The target was the PTS system ascorbate-specific transporter subunits IICB, from bacteria, of which the sequence shown may be one domain.

Target sequence: MVNVLCVCAVGVGSSLMLKMNAEKVLQSKGFEVHAENTNVTGAGGMSCDILVTTPDVYGNIRNCTAKHVILMENMVSKRELDEKISAIVGEL

Starting minibinder sequence: SPPDEDEELDELVRDLVSRYSKPFIILFIKELQYIYKRSKNPKEKKSLRRVIEKFRRALAANQ

Modelled complex:
Amino acid sequence: MVNVLCVCAVGVGSSLMLKMNAEKVLQSKGFEVHAENTNVTGAGGMSCDILVTTPDVYGNIRNCTAKHVILMENMVSKRELDEKISAIVGEL
Amino acid sequence: SPPDEDEELDELVRDLVSRYSKPFIILFIKELQYIYKRSKNPKEKKSLRRVIEKFRRALAANQ
């Protein structure tokens, strides 16, 4: 089971796209996935295997414990997420 | 963008539009437009423009 937390600046729509893309990418690689999306405040005090967010948002997240952090340059790009997840799959 | 990526985006858009209310999707589009305006990444801006357009078309089709 891979636990994924997806966070973006506004928290409603764009983090939902991160969540759905992360689920699809990890499932396509054979992982059992539990993904959630939330806002900056909601991420505080949480833990996960992978935190997917953006550089601006990451700087504002407090007390989130993640084994791996993925910082997206193009937050709606499934291809970018696939590449960055592929770089860490050996550690999952 | 390859055609299979465009088809996958269409499927994601249809899924979200079917799951969430019209007011929620309108808010979601406004959030993406806000991110678009502030983005300094040309690839992100192009991707967001495509995503926003697909959501707008999907809303119009579901009227």
């Amino acid at each position: 089971m891979v636990n994924v937390l997806c966070v973006c600046a506004v928290g409603v729509g764009s983090s939902l796209m991160l969540k759905m893309n992360a689920e699809k990418v990890l499932q396509s690689k054979g992982f059992e996935v539990h993904a959630e999306n939330t806002n900056v405040t909601g991420a505080g005090g949480m833990s996960c295997d992978i935190l997917v967010t953006t550089p601006d948002v990451y700087g504002n997240i407090r007390n989130c414990t993640a084994k791996h952090v993925i910082l997206m340059e193009n937050m709606v790009s499934k291809r970018e997420l696939d590449e960055k997840i592929s770089a860490i799959v050996g550690e999952l | 963008s390859p055609p299979d990526e465009d088809e996958e985006l269409d499927e994601l858009v249809r899924d979200l539009v079917s799951r969430y209310s019209k007011p929620f999707i309108i808010l979601f589009i406004k959030e993406l437009q806000y991110i678009y305006k502030r983005s300094k990444n040309p690839k992100e801006k192009k991707s967001l423009r495509r995503v926003i357009e697909k959501f707008r078309r999907a809303l119009a089709a579901n009227q």

All structures and binding effects here were computed, not measured, and would need confirming by experiment.

The binder's Glu8 to Asp variant showed better predicted binding than the starting design and became the reference. In the first helix, Glu8 had formed a salt bridge with target Lys78, whereas the shorter Asp only rested against it. Binder Glu11 and Asp15 gained salt bridges to target Lys24, while binder Glu5 lost its bridge to target Arg79, and binder Phe24 and Glu31 left target Val12. The benefit may have come from this wider resettling.

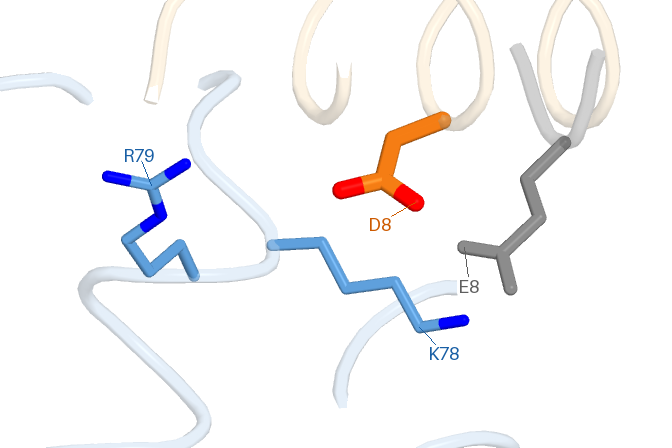
Binder Glu8 to Asp near target Lys78 and Arg79, with the old side chain in gray, the new one in orange and target residues in blue. Here and below, any dashes link polar atoms that lie close in one sampled model; the discussion ignores those that don't recur across predictions.

The double substitution Tyr34 to Phe and Glu44 to Lys severely compromised predicted affinity, and the reference stayed. Tyr34, in the second helix, had lain against target Val10. Glu44, in the third, had contacted target Asn74 and hydrogen-bonded to the backbone of Met75. The mutant could not be placed reliably on the target, so its contacts were unknown. Lysine cannot accept a hydrogen bond as glutamate does, which made it a plausible but unproven cause.

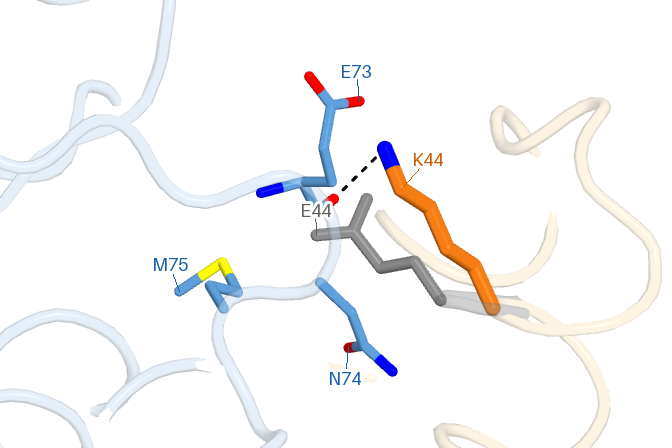
Binder Glu44 to Lys, with target Glu73, Asn74 and Met75.

The computed binding outcome for Lys43 to Asp, relative to the reference, was a wash, and the substitution was not kept. Lys43, early in the third helix, had only grazed target Asn74. Asp43 hydrogen-bonded to that residue through its own backbone, while binder Phe28 lost contact with target Ser14. A backbone bond needs no particular side chain, which may explain why reversing the charge mattered so little.

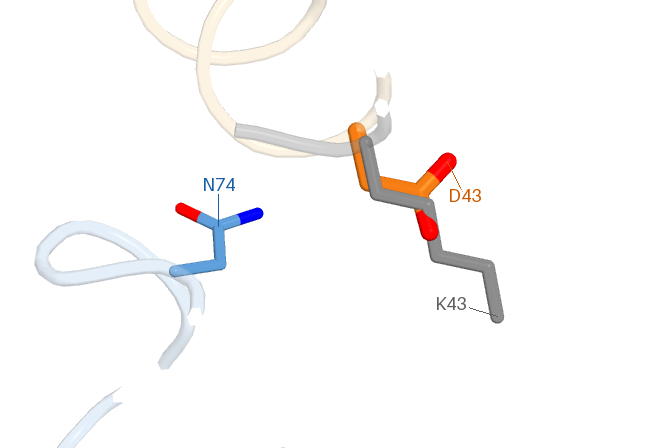
Binder Lys43 to Asp beside target Asn74.

When Leu32 to Ile and Val51 to Leu were introduced together, the predicted verdict for binding was improvement, and this mutant became the reference. Position 32, in the second helix, touched target Met17 before and after. In the third helix, Val51 had made no consistent contact, but the longer Leu reached Met17. Binder Leu12 also picked up target Asn21, and binder Leu48 picked up target Val76. A snugger hydrophobic enclosure of the methionine was a reasonable explanation, though neither substitution was tested alone.

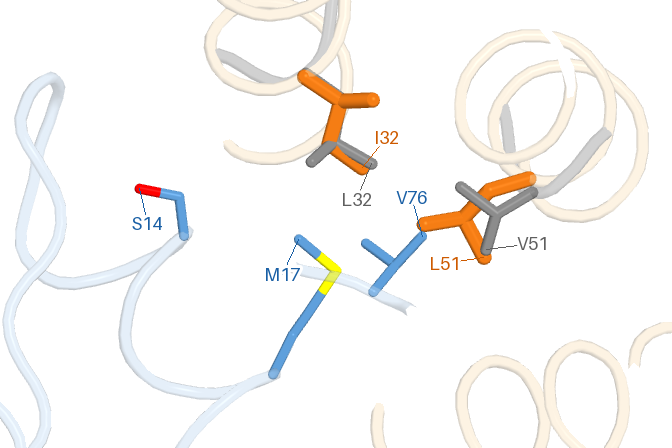
Binder Leu32 to Ile and Val51 to Leu, with target Ser14, Met17 and Val76.

The variant carrying Asp8 to Trp and Glu31 to Lys showed much poorer predicted binding and was discarded. Trp8 kept the contact with target Lys78, reached Lys24 and hydrogen-bonded to Asn21. In the second helix, Glu31 had touched target Val10 and Gly11 and bonded to the backbone of Ser14, but Lys31 retained only Val10. The newly gained contacts of binder Leu12 and Leu48 disappeared, as did a salt bridge from binder Glu11 to target Lys78. Either the bulky ring or the loss of a hydrogen-bond acceptor could have been responsible.

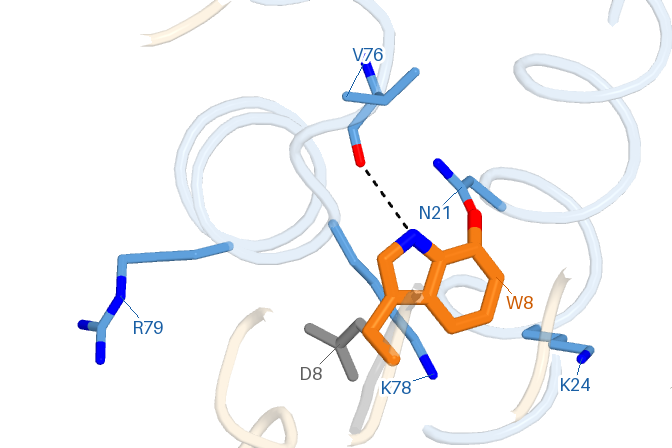
Binder Asp8 to Trp, with target Asn21, Lys24, Val76, Lys78 and Arg79.

The Leu12 to Met substitution left predicted affinity essentially intact, and the reference stood. From the first helix, Leu12 had packed against target Met17, Met20 and Asn21. Met12 held on to the methionines but not Asn21, and binder Leu51 slipped off target Met17. Another hydrophobic side chain of similar size apparently served this patch about equally well.

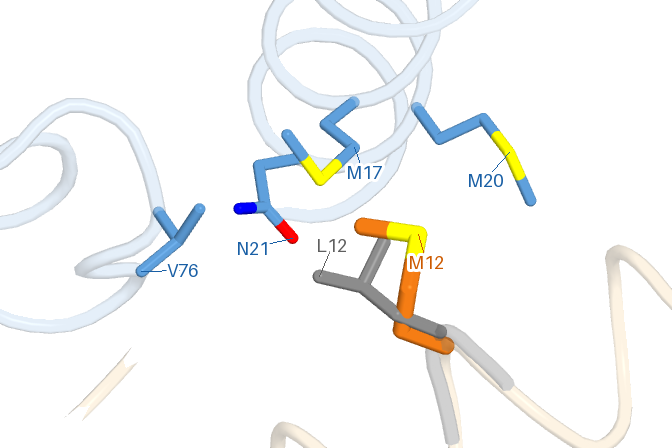
Binder Leu12 to Met among target Met17, Met20, Asn21 and Val76.

For Glu31 to Tyr with Leu48 to Tyr, the modelled binding outcome against the reference was a loss, so neither was retained. Tyr31 preserved the bond to the backbone of target Ser14 and added bonds to its side chain and to the Val10 backbone. Tyr48, in the third helix, sat on target Val76 as Leu had. Binder Leu51 gained Val76, but binder Ile35 lost target Val10 and Met75. The larger rings may have disturbed neighbouring packing, and the extra hydrogen bonds did not ensure a better design.

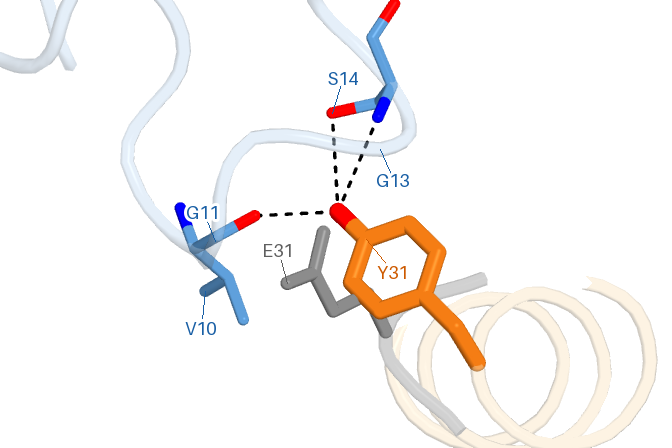
Binder Glu31 to Tyr, with target Val10, Gly11, Gly13 and Ser14.

With Leu9 to Ile and Asp15 to Glu introduced in the first helix, the computed verdict for binding was no real change, and the reference remained. Ile9 settled against target Val76, which Leu had merely brushed. Glu15, like Asp, lay on target Met20 and paired with Lys24. Binder Ser47 gained contact with Val76, and binder Glu11 lost its bridge to target Lys78. Each substitution preserved the chemistry of its position, consistent with the neutral result.

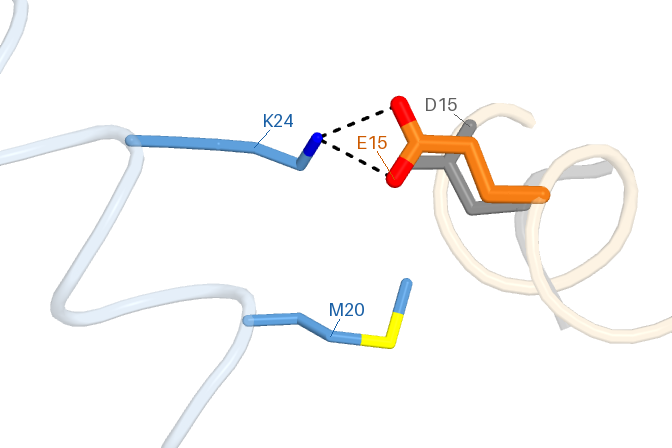
Binder Asp15 to Glu beside target Met20 and Lys24.

The Asp8 to Asn and Phe28 to Tyr variant showed poorer predicted binding and was set aside. Asn8 still touched target Lys78 but had no charge to complement it. In the second helix, Tyr28 kept the contacts of Phe with target Gly13, Ser14 and Met17, and added a hydrogen bond to the Gly13 backbone. Binder Glu5 and Leu9 gained target Ser77 and Val76 respectively, while binder Leu12 lost target Met20. The missing charge or the shifted packing might have cost more than these additions supplied.

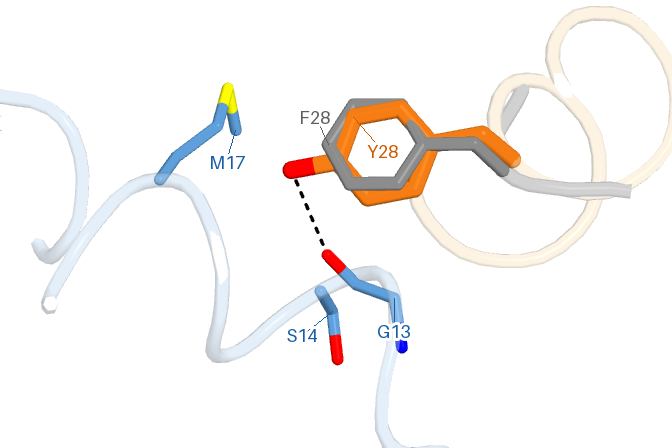
Binder Phe28 to Tyr, with target Gly13, Ser14 and Met17.

Substituting Leu12 to Asn and Glu44 to Phe sharply reduced predicted affinity, and the reference was kept. Asn12 hydrogen-bonded to target Asn21 but put a polar amide against Met17 and Met20. Phe44 spread over target Asn74, Met75 and Val76, yet could not reproduce the glutamate's bond to the Met75 backbone. Binder Glu31 also lost its bond to the target Ser14 backbone. Each substitution arguably mismatched its surroundings, and their effects could not be separated.

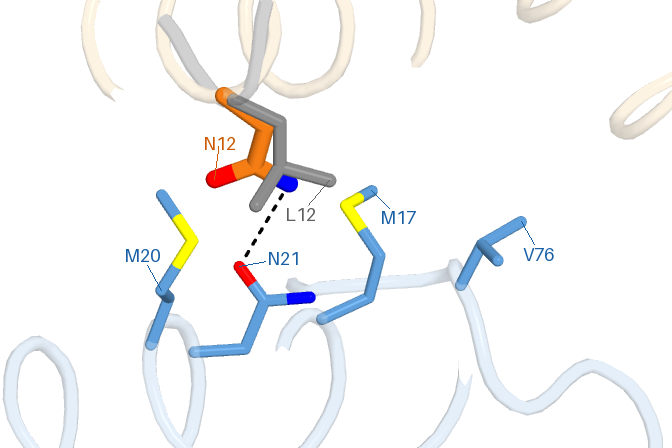
Binder Leu12 to Asn, with target Met17, Met20, Asn21 and Val76.

The predicted binding outcome for Leu51 to Tyr, compared with the reference, was a heavy loss, and Leu was retained. Tyr51 kept the contact with target Met17 and added Val76, while binder Leu12 lost target Asn21. These small changes did not account for so large a drop. A rigid ring with a polar tip may simply have fitted this hydrophobic site less well than an aliphatic chain.

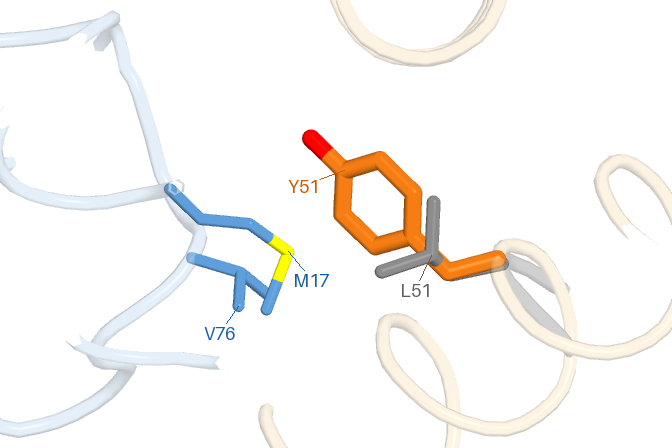
Binder Leu51 to Tyr near target Met17 and Val76.

When Leu9 to Asn was introduced, the modelled verdict for binding was impairment, so the reference held. Both side chains only skimmed target Val76, but binder Glu11 lost its packing on target Lys24 and its bridge to Lys78, and binder Leu12 lost target Asn21. Since Ile had been tolerated here, a hydrophobic residue perhaps helped to seat the first helix, which the polar, helix-disfavouring Asn did less well.

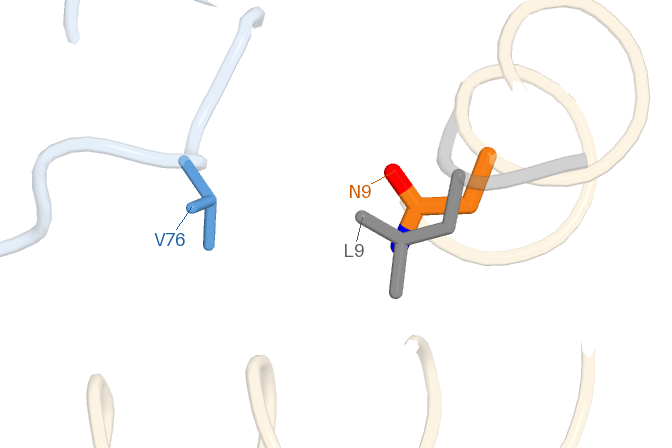
Binder Leu9 to Asn beside target Val76.

The Glu11 to Gln variant showed about the same predicted binding as the reference and was not adopted. Glu11 had packed against target Lys24 and formed salt bridges with it and Lys78, whereas neutral Gln made only glancing contact with Lys24. These bridges therefore seemed to contribute little, as is common for charge pairs exposed to water.

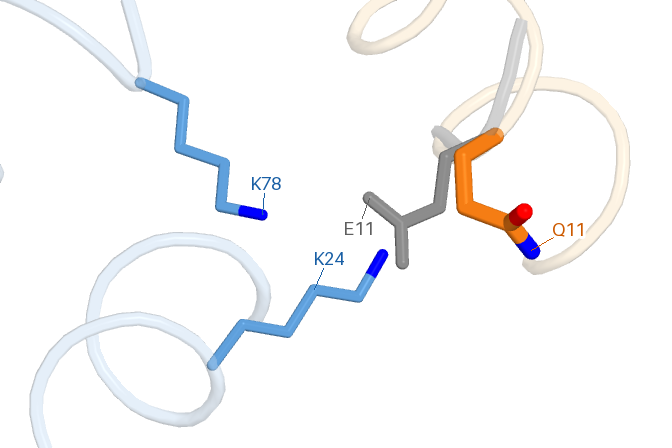
Binder Glu11 to Gln, with target Lys24 and Lys78.

The combination of Ile35 to Met and Glu44 to Asp greatly weakened predicted affinity and was dropped. Met35, in the second helix, touched target Val10 and Met75 just as Ile had. Asp44 lost the bond to the Met75 backbone and was left at the fringe of target Glu73, Asn74 and Met75. Binder Asn41 also lost its bond to the Glu73 backbone, and binder Leu12 left target Asn21, although binder Leu51 gained target Val76. Asp kept the charge but probably lacked the reach, though a cost from Met35 could not be excluded.

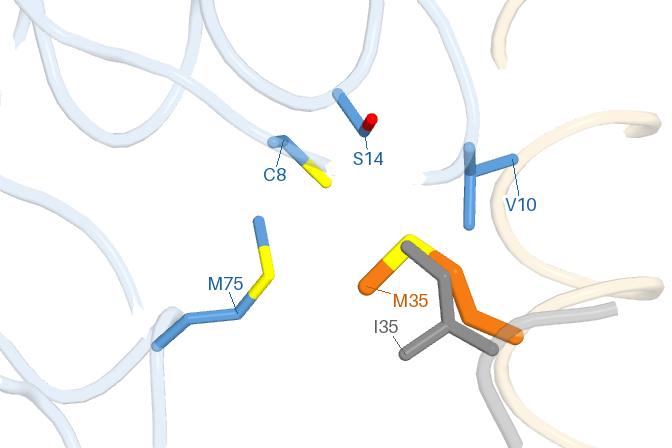
Binder Ile35 to Met, with target Cys8, Val10, Ser14 and Met75.

For Lys22 to Arg with Phe28 to Thr, the computed binding outcome over the reference was a gain, and this mutant became the new reference. Position 22, in the second helix, had no lasting target contact with either residue. The small Thr28 kept target Gly13 but gave up Ser14 and Met17. Binder Leu9, Leu16 and Phe24 gained target Val76, Met17 and Val12 respectively, while binder Glu31 left target Gly11, and binder Tyr34 and Ile35 left target Val10. Removing the ring may have let the surfaces settle together differently, but Arg22 could also have contributed indirectly.

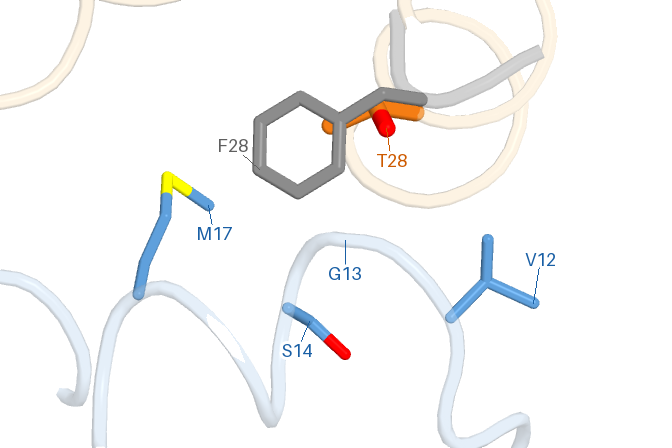
Binder Phe28 to Thr, with target Val12, Gly13, Ser14 and Met17.

When Leu12 to Met and Lys43 to Asp were introduced together, the predicted verdict for binding was little change, and the reference stayed. Met12 again kept target Met17 and Met20 without Asn21, and Asp43, like Lys, scarcely met target Asn74. Binder Leu9 and Glu31 lost packing on target Val76 and Ser14 respectively, and binder Glu11 lost its bridge to target Lys78. The result agreed with the tolerance each substitution had shown alone.

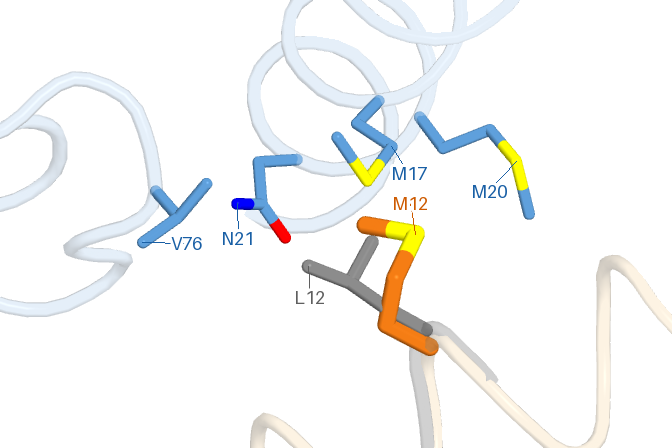
Binder Leu12 to Met, with target Met17, Met20, Asn21 and Val76.

The Val13 to Ala and Asp15 to Glu variant showed essentially unchanged predicted binding and was not carried forward. Position 13, in the first helix, made no sustained target contact either way, and Glu15 maintained the contact with target Met20 and the bridge to Lys24. Binder Glu11 lost its Lys24 packing and Lys78 bridge, and binder Glu31 left target Val12. Either acidic residue again seemed adequate at position 15.

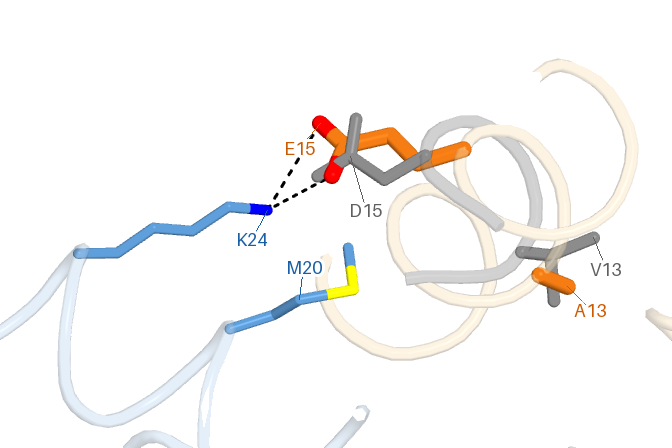
Binder Asp15 to Glu and Val13 to Ala, with target Met20 and Lys24.

The paired substitutions Glu5 to Phe and Phe24 to Val compromised predicted affinity, leaving the reference in place. In the first helix, Glu5 had no regular contact, and Phe5 only grazed target Asn74 and Ser77. In the second, Phe24 had covered target Val12, Gly13 and Leu16, whereas Val hardly reached that leucine. Binder Tyr34 regained target Val10, but binder Leu9, Glu31 and Phe55 lost packing on target Val76, Ser14 and Met17 respectively. The lost aromatic cover was the likelier cause, although it was not isolated.

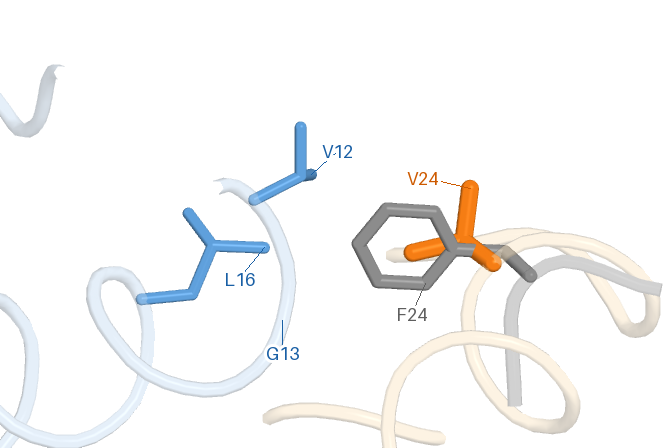
Binder Phe24 to Val, with target Val12, Gly13 and Leu16.

The best design overall therefore carried Glu8 to Asp, Lys22 to Arg, Phe28 to Thr, Leu32 to Ile and Val51 to Leu. It was predicted to bind far better than the start, with a confidently modelled interface.

Final sequence: SPPDEDEDLDELVRDLVSRYSRPFIILTIKEIQYIYKRSKNPKEKKSLRRLIEKFRRALAANQ

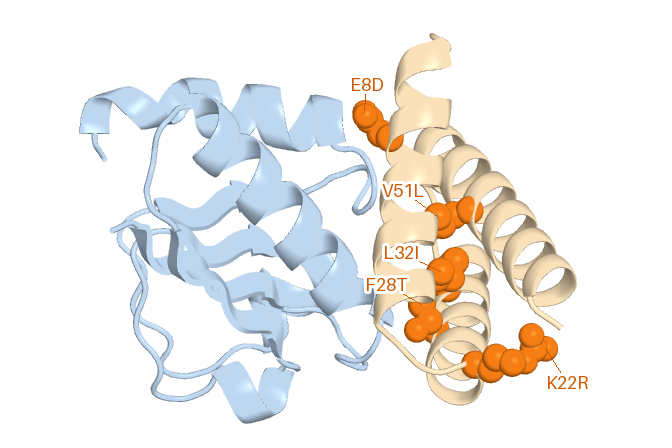
The whole final complex, with the target in pale blue, the binder in pale orange and the side chains that differ from the start as orange spheres.

The predictions favored a hydrophobic centre around target Met17, Met20 and Val76, supplied by binder Leu9, Leu12, Leu16, Ile32, Leu48, Leu51 and Phe55, with binder Ile35 on target Met75. Medium-sized nonpolar side chains suited the positions tested: Ile was tolerated at 9 and Met at 12, whereas Asn at 9 and especially Tyr at 51 were unfavorable. Near target Val12 and Gly13, the preferred arrangement was an aromatic residue at binder position 24 and a small one at 28, on the evidence of paired substitutions.

Around that centre, the predictions favored glutamates at binder positions 31 and 44, accepting hydrogen bonds from the target backbone at Gly13 and Ser14 and at Met75 respectively. Every mutant that replaced either fared worse, and far worse for Glu44, though always alongside another substitution. Facing target Lys78 and Lys24, Asp was preferred at binder position 8 and either acid served at 15, while the charges at 11 and 43 appeared dispensable. The changes to avoid were polar residues in the hydrophobic centre, the loss of those backbone-binding glutamates, and larger rings that added contacts without improving predicted binding.